Side-chain swaps in a nanobody against CaiE

A lone lysine stands out among the acidic and hydrophobic residues of the loops that form this site on the carnitine operon protein CaiE. The binder is a nanobody of 122 residues. Every structure and binding outcome here comes from computer prediction, and none has been measured.

Target, possibly one domain of the protein: MFQIGHGAIIHGCVIGENVIIGMNSTILNDAIIGNDSIVGAGSVVTEGKKFPDRSLILGTPGKVIRELTDEKIRQNALVYVELAKQSQFSISK

Starting nanobody: QVQLVESGGGVVQAGGSLRLSCAASGSTSSIDGMAWYRQAPGNVRRLVAAITRRKGITNYEDSVRGRFTISRDNAENTVSLQMNSLKPEDTAIYYCNVSYRDPSTGRYYNSWGQGTQVTVSS

Co-folded model of the target and the binder:
């Protein structure tokens, strides 16, 4: 799990493993996002919404557009690892 | 920073019950939600149950719905998982998790407990 810095707003929610939170998205209080999901850039997840695992969530308000494939879920994990390496490298230097 | 300590794991017969508890300490005022995850042998760690801080909204993985109950106690720094009608497939290491925001950096983090083993024998 990672936080996209300036622009994503995350407060009062539970976010599972291997989730990508898109830039400029907002996740409001009491939302629950299942594992292996993507919240698309600019989306707004409204208060109290529950999303199952493997959800592609887009829009304002955010809705499940489709279930993510096994390949896309693997790509999510690779993106998360790469961002973590970049952050650790930049911070330590 | 939030530190977590799980307790309540053990060995139980199928059909039995266990109650897991997780105590959070440290910078607990920033906790947004609490959860239990489990990792069965040979599998990745997956969300079992979650509860949000503000309204206590809960969610459960389908296989435990109706059998497990997540609750946050009156102190708001302890989360519990009541596990009823246990089955052998519930055997796993159970991890407590909290989601919180570091007020000094604004970054969103998860903290994990050390895990507590639950073994359900047939």

Numbering runs sequentially along each chain, without an antibody numbering scheme. Target residues are labelled as such, and all others belong to the binder. Each mutant is made from the best design so far and compared with it.

Q: After p.Gly56Tyr, how well does this binder bind?

A: Less well than before, the prediction says. Gly56, in CDR2, only grazes target Asp30, and with tyrosine there the binder cannot be placed reliably. The loop may need glycine's flexibility or lack room for a ring. Glycine stays.

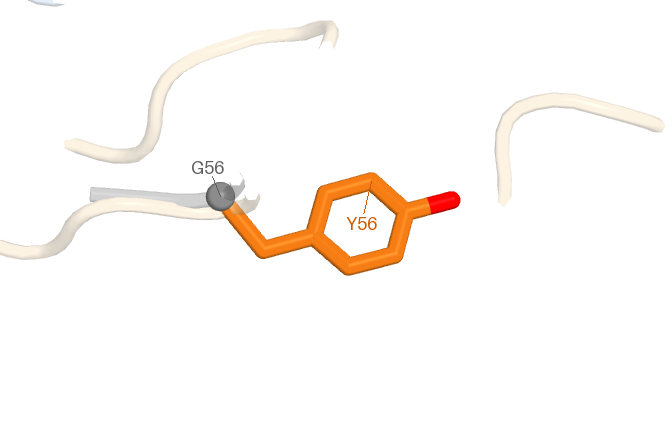
Close-up of p.Gly56Tyr, with the old side chain gray and the new one orange; target residues, blue in these views, are too distant to appear here. Each close-up shows one of several predicted models, with close polar atoms joined by dashes; the text counts only contacts that most of the models share.

Q: Does p.Asn59Gln reduce the binder's affinity for the target?

A: No, predicted affinity seems steady. Both amides at this CDR2 position rest against target Ile32 and Lys50, so the extra methylene finds no new partner. Elsewhere, Asp32 loses its hydrogen bond to the backbone of target Gly12. The swap is not kept.

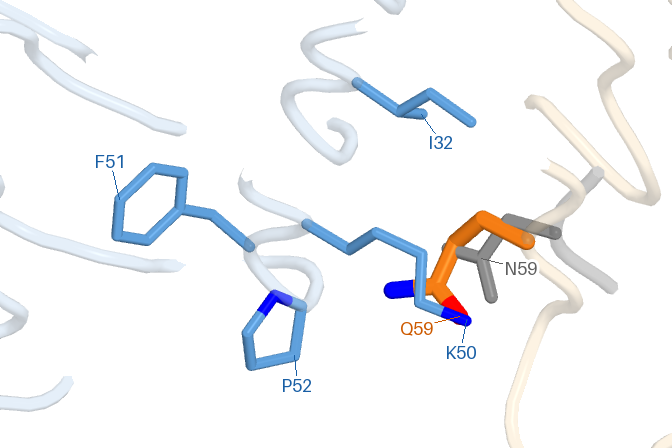
p.Asn59Gln beside target Ile32, Lys50, Phe51 and Pro52.

Q: Predict the consequence of p.Tyr108Lys for target engagement.

A: Probably stronger engagement, as modelled. In CDR3, Tyr108 lies against target Ile10 and hydrogen-bonds to the backbone of target Cys13. Lysine preserves both contacts, presses more closely on that cysteine, and bonds through its own backbone to target Ser92.

Elsewhere, Leu47 meets target Gly16 and Asn59 bonds to the backbone of target Phe51. However, Asp32 loses its bond to target Gly12, Tyr37 and Trp112 leave target Glu17, and Glu61 nears the like charge of target Asp53. The gain may therefore reflect a resettling of the whole binder. Lys108 is carried forward.

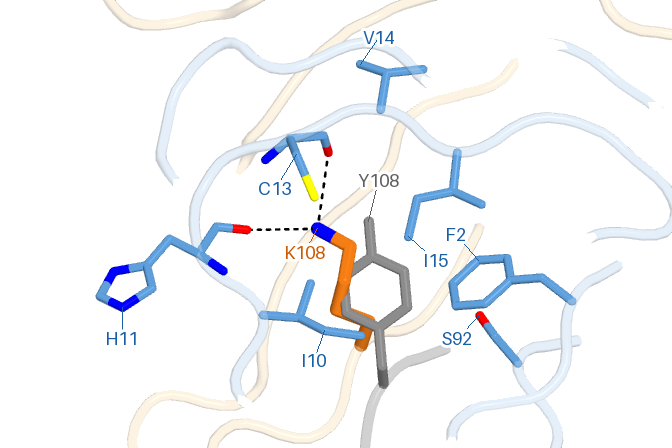
p.Tyr108Lys among target residues including Ile10, Cys13 and Ser92.

Q: Summarise the binding consequence of p.Gly56Tyr, now alongside Lys108.

A: Greatly reduced predicted binding. Glycine's faint contact with target Asp30 again gives way to a complex with no dependable arrangement. Seeing this in two backgrounds suggests that the difficulty lies in CDR2 itself. Gly56 remains.

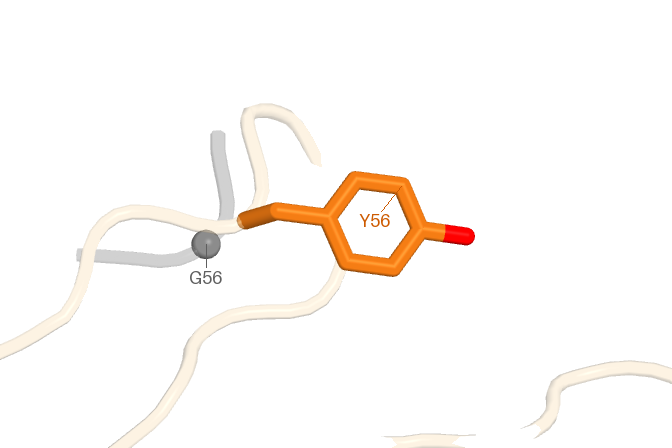
p.Gly56Tyr in the Lys108 design, with no target residue near enough to draw.

Q: After p.Asn59Trp, how well does this binder bind?

A: It is expected to bind better than before. Tryptophan retains asparagine's contacts with target Ile32 and Lys50 and the hydrogen bond to the target Phe51 backbone, and extends to target Gly34 and Asp53. Its broad ring plausibly covers surface that neither amide could reach. Trp59 joins the best design so far.

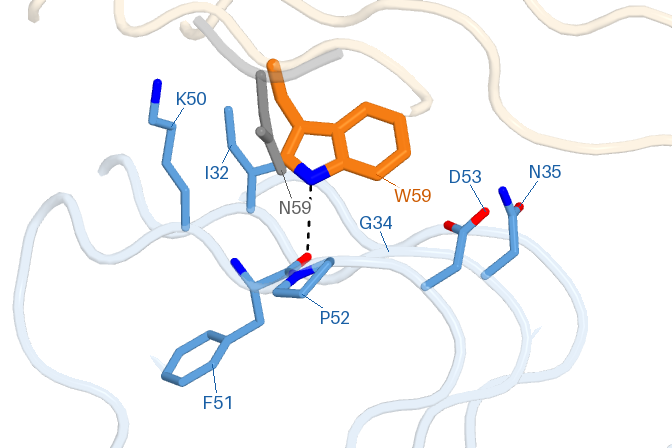
p.Asn59Trp with target Ile32, Gly34, Lys50, Phe51, Asp53 and their neighbours.

Q: Does p.Ala50Val reduce the binder's affinity for the target?

A: Yes, computed affinity falls sharply. The methyl group of Ala50, in CDR2, sits against target Val14, whereas the valine mutant finds no convincing placement. A branched side chain is probably too large for this close fit, however well its hydrophobic character matches. Alanine stays.

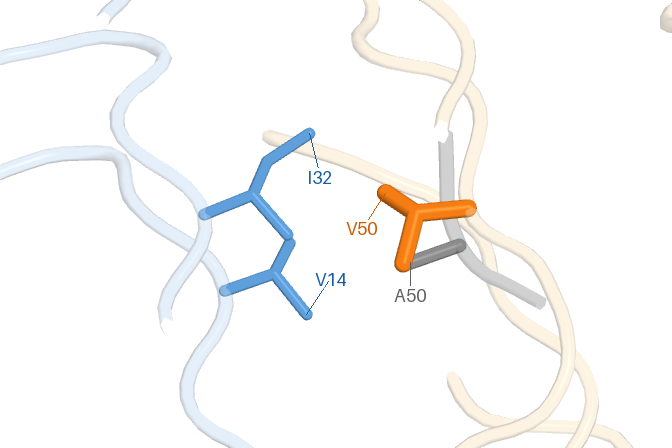
p.Ala50Val next to target Val14 and Ile32.

Q: Predict the consequence of p.Asp32His for target engagement.

A: Stronger engagement is predicted. At this stage Asp32, in CDR1, merely leans on target Gly12. Histidine does the same and adds a hydrogen bond to the backbone of target Cys13. Its ring can donate or accept such bonds, and shedding a negative charge near an acidic site may also help. His32 is kept.

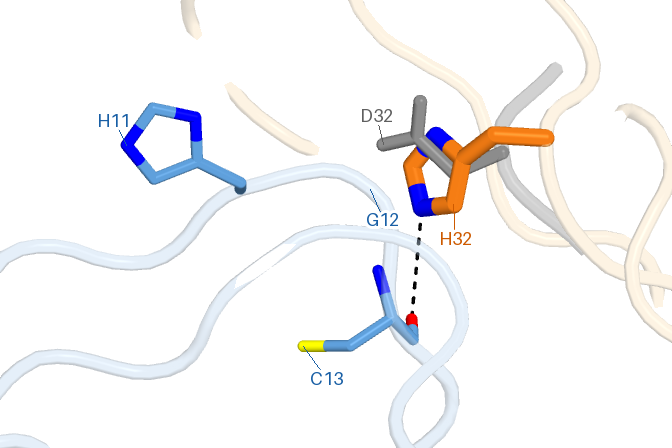
p.Asp32His by target His11, Gly12 and Cys13.

Q: Summarise the binding consequence of the p.His32Tyr + p.Ile57Asn + p.Trp59Asn variant.

A: Reduced binding, by prediction. Tyr32 still touches target Gly12 but lacks histidine's bond to target Cys13. In CDR2, Asn57 gives up isoleucine's contact with target Lys50, stays on target Ile32, and bonds to the backbones of target Asp30 and Gly48. Asn59 loses tryptophan's reach to target Gly34, Pro52 and Asp53.

Removing two earlier gains is a likely cause, though the separate effects cannot be untangled. None of these swaps is kept.

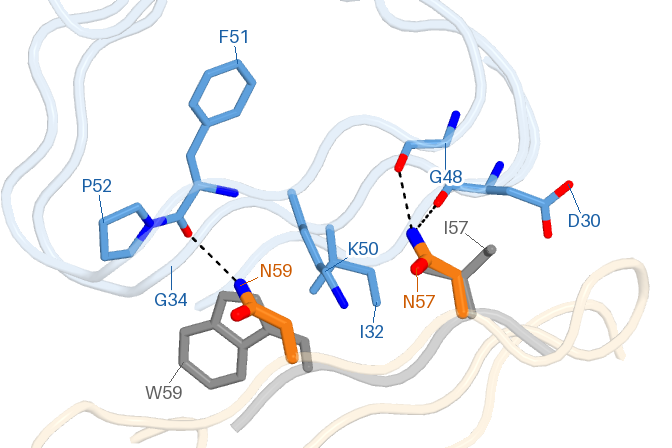
p.Ile57Asn + p.Trp59Asn near target Asp30, Ile32, Gly34, Gly48 and Lys50.

Q: After p.Thr52Ile, how well does this binder bind?

A: Probably less well than before, going by the model. Thr52, in CDR2, touches target Asp30 and Ile32 and hydrogen-bonds to the aspartate. Isoleucine keeps the packing and reaches target Val14, but has no hydroxyl for the bond. His32 gains a bond to the target Gly12 backbone, while Ala50, Lys55 and Trp59 lose contact with target Ile32, Asp30 and Lys50, respectively. In this background the losses appear to outweigh the gains, and threonine stays.

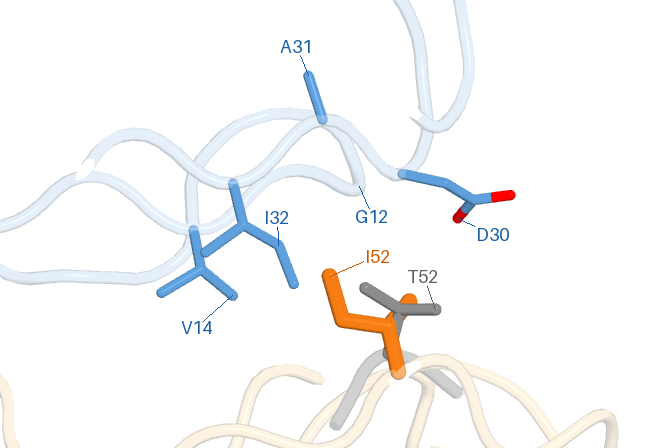
p.Thr52Ile among target residues including Val14, Asp30 and Ile32.

Q: Does p.Asn110Tyr reduce the binder's affinity for the target?

A: No, modelled affinity holds about level. Asn110, in CDR3, touches target Lys93 and bonds to its backbone. Tyrosine instead meets the ring of target Phe2 and bonds to the backbone of target Ile15. This looks like an even trade, and it is not adopted.

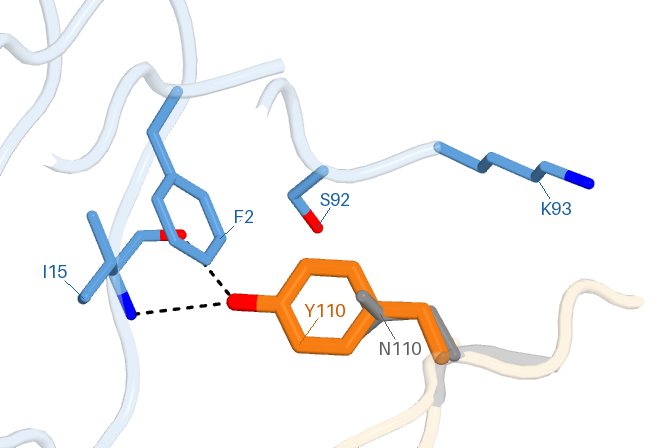
p.Asn110Tyr with target Phe2, Ile15, Ser92 and Lys93.

Q: Predict the consequence of p.Trp59Lys for target engagement.

A: Much weaker engagement is expected. Tryptophan spans target Ile32, Gly34, Lys50, Pro52 and Asp53 and bonds to the target Phe51 backbone, but the lysine mutant yields no trustworthy complex. Losing the ring is unlikely to be the whole reason, since asparagine and glutamine both allowed docking. A positive charge beside target Lys50 may be the added problem. Trp59 remains.

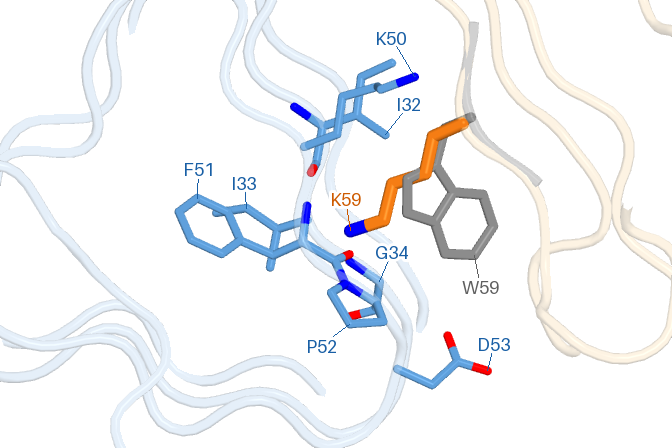
p.Trp59Lys laid onto the earlier design's pose, near target Ile32, Lys50, Phe51 and Asp53.

Q: Summarise the binding consequence of the p.Thr52Ile + p.Lys108Tyr + p.Asn110Tyr variant.

A: Enhanced binding is predicted. Ile52 rests on target Asp30 and Ile32 without threonine's hydrogen bond. Position 108 gives up lysine's packing and bond at target Ile10, and the restored tyrosine lies on target His11 and Gly12. Tyr110 leaves target Lys93 for target Phe2 and Cys13, bonding to the cysteine's backbone.

His32 now touches target Asn29 and bonds to target Asp30, and Tyr37 returns to target Glu17. Meanwhile Arg54 loses its salt bridge to target Glu47, Lys55 leaves target Asp30, and Ile57 leaves target Ile32.

Alone, Ile52 was unfavorable and Tyr110 neutral, and Tyr108 had earlier been bettered by lysine. The swaps seem to depend on one another, perhaps with His32 replacing threonine as the aspartate's partner. All three are carried forward.

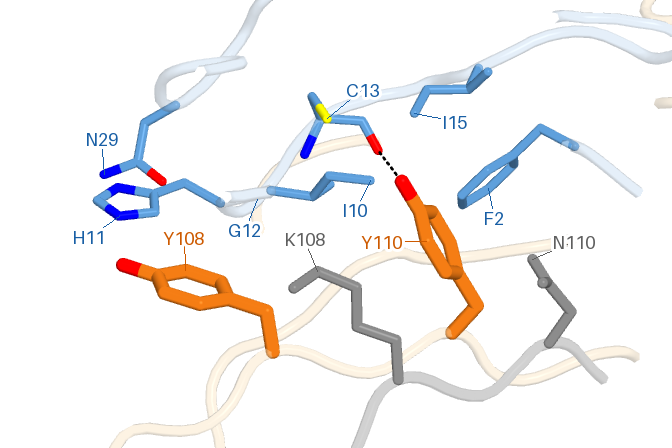
p.Lys108Tyr + p.Asn110Tyr by target Phe2, Ile10, His11, Gly12 and Cys13.

Q: After p.His32Phe + p.Ser99Arg + p.Tyr108Arg, how well does this binder bind?

A: Far less well than before, in the prediction, with no reliable placement on the target. Phenylalanine cannot make histidine's bond to target Asp30. Ser99, in CDR3, had nestled against target Gly12 and bonded to the target Cys13 backbone, where arginine may be too bulky. The tyrosine ring on target His11 and Gly12 also goes. No single swap can be blamed, and all are dropped.

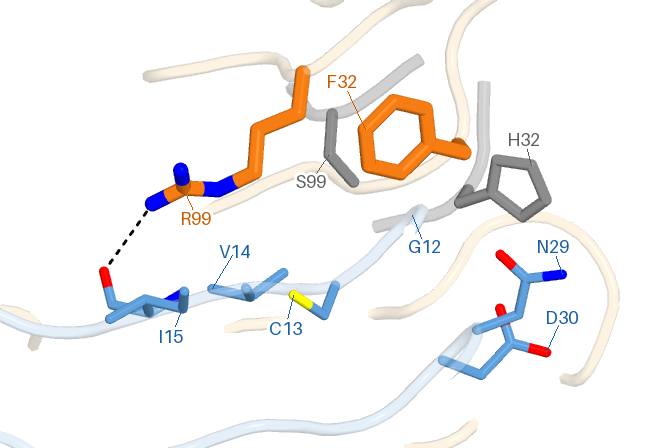
p.His32Phe + p.Ser99Arg near target Gly12, Cys13, Asn29 and Asp30.

Q: Does p.Gly33Ser reduce the binder's affinity for the target?

A: Yes, predicted affinity seems to decrease. Gly33, in CDR1, skims target Val14, and serine adds only a faint contact with target Cys13. His32 gains a bond to the target Gly12 backbone and Lys55 regains target Asp30. However, His32 leaves target Asn29, Ser99 loses its hold on target Gly12 and Cys13, and Arg46 approaches the like charge of target Arg54. Even a small side chain here may displace its neighbours, so glycine stays.

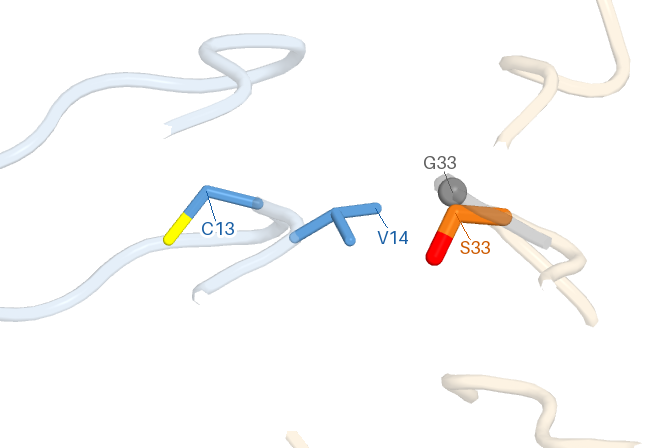
p.Gly33Ser beside target Cys13 and Val14.

Q: Predict the consequence of p.Ala50Gly + p.Thr58Ile + p.Tyr108Arg for target engagement.

A: Probably far weaker engagement, as no credible complex is computed. Glycine removes the methyl that touched target Val14 and Ile32. Thr58, in CDR2, had bonded to target Lys50 through its backbone, which isoleucine could in principle still do. Arginine again replaces the ring on target His11 and Gly12. It is a suspect, but has never been tried alone, and lysine once served well there. None is kept.

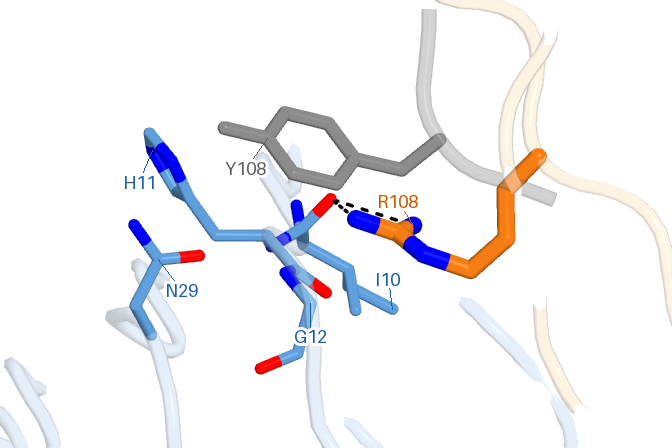
p.Tyr108Arg with target Ile10, His11, Gly12 and Asn29.

Q: Summarise the binding consequence of the p.Ile57Val variant.

A: Essentially unaltered predicted binding. Both branched side chains touch target Lys50, so isoleucine's extra carbon appears to matter little. Ile57 stays.

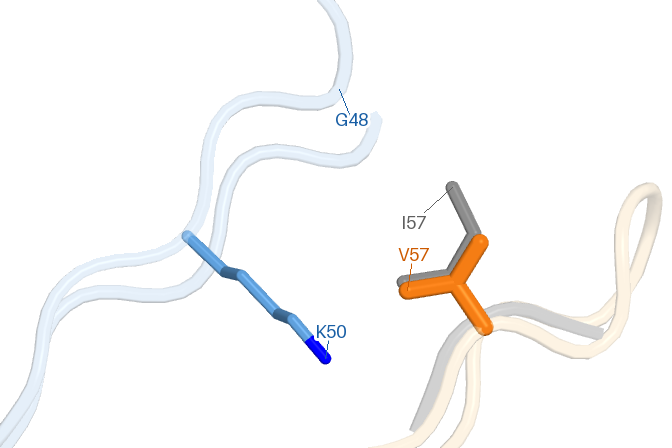
p.Ile57Val near target Gly48 and Lys50.

The best design overall carries p.Asp32His + p.Thr52Ile + p.Asn59Trp + p.Asn110Tyr, with position 108 back at its original tyrosine. Its interface is modelled with confidence, and it is predicted to bind far better than the starting nanobody.

Final nanobody: QVQLVESGGGVVQAGGSLRLSCAASGSTSSIHGMAWYRQAPGNVRRLVAAIIRRKGITWYEDSVRGRFTISRDNAENTVSLQMNSLKPEDTAIYYCNVSYRDPSTGRYYYSWGQGTQVTVSS

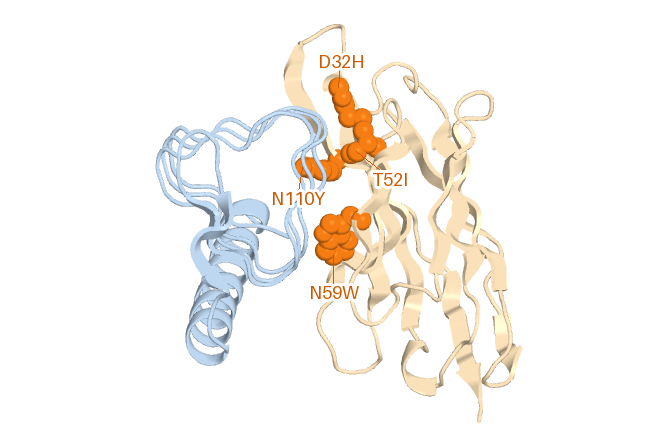
The whole final complex, with the target pale blue, the binder pale orange, and side chains that differ from the start as orange spheres.

Against this target, the predictions favor a broad aromatic ring at binder position 59, lying over target Ile32, Gly34, Lys50 and Asp53, with a branched hydrophobic residue beside it at 57. They favor hydrogen-bonding side chains around target Gly12, Cys13 and Asp30, supplied by His32 and the small Ser99. Ile52, Tyr108 and Tyr110 are favored as a set, with the isoleucine on target Ile32 and the rings on target His11 and Phe2. The final model also pairs the target's acids with basic residues, though these were never varied: Arg45 with target Glu17, Arg46 with target Asp36 and Asp53, and Lys55 with target Glu47.

The predictions also favor leaving small residues small, namely alanine at 50 against target Val14 and glycine at 33 and 56. They argue against valine at 50, serine at 33, tyrosine at 56, lysine at 59 and isoleucine at 52 on its own, and, less certainly, against arginine at 108.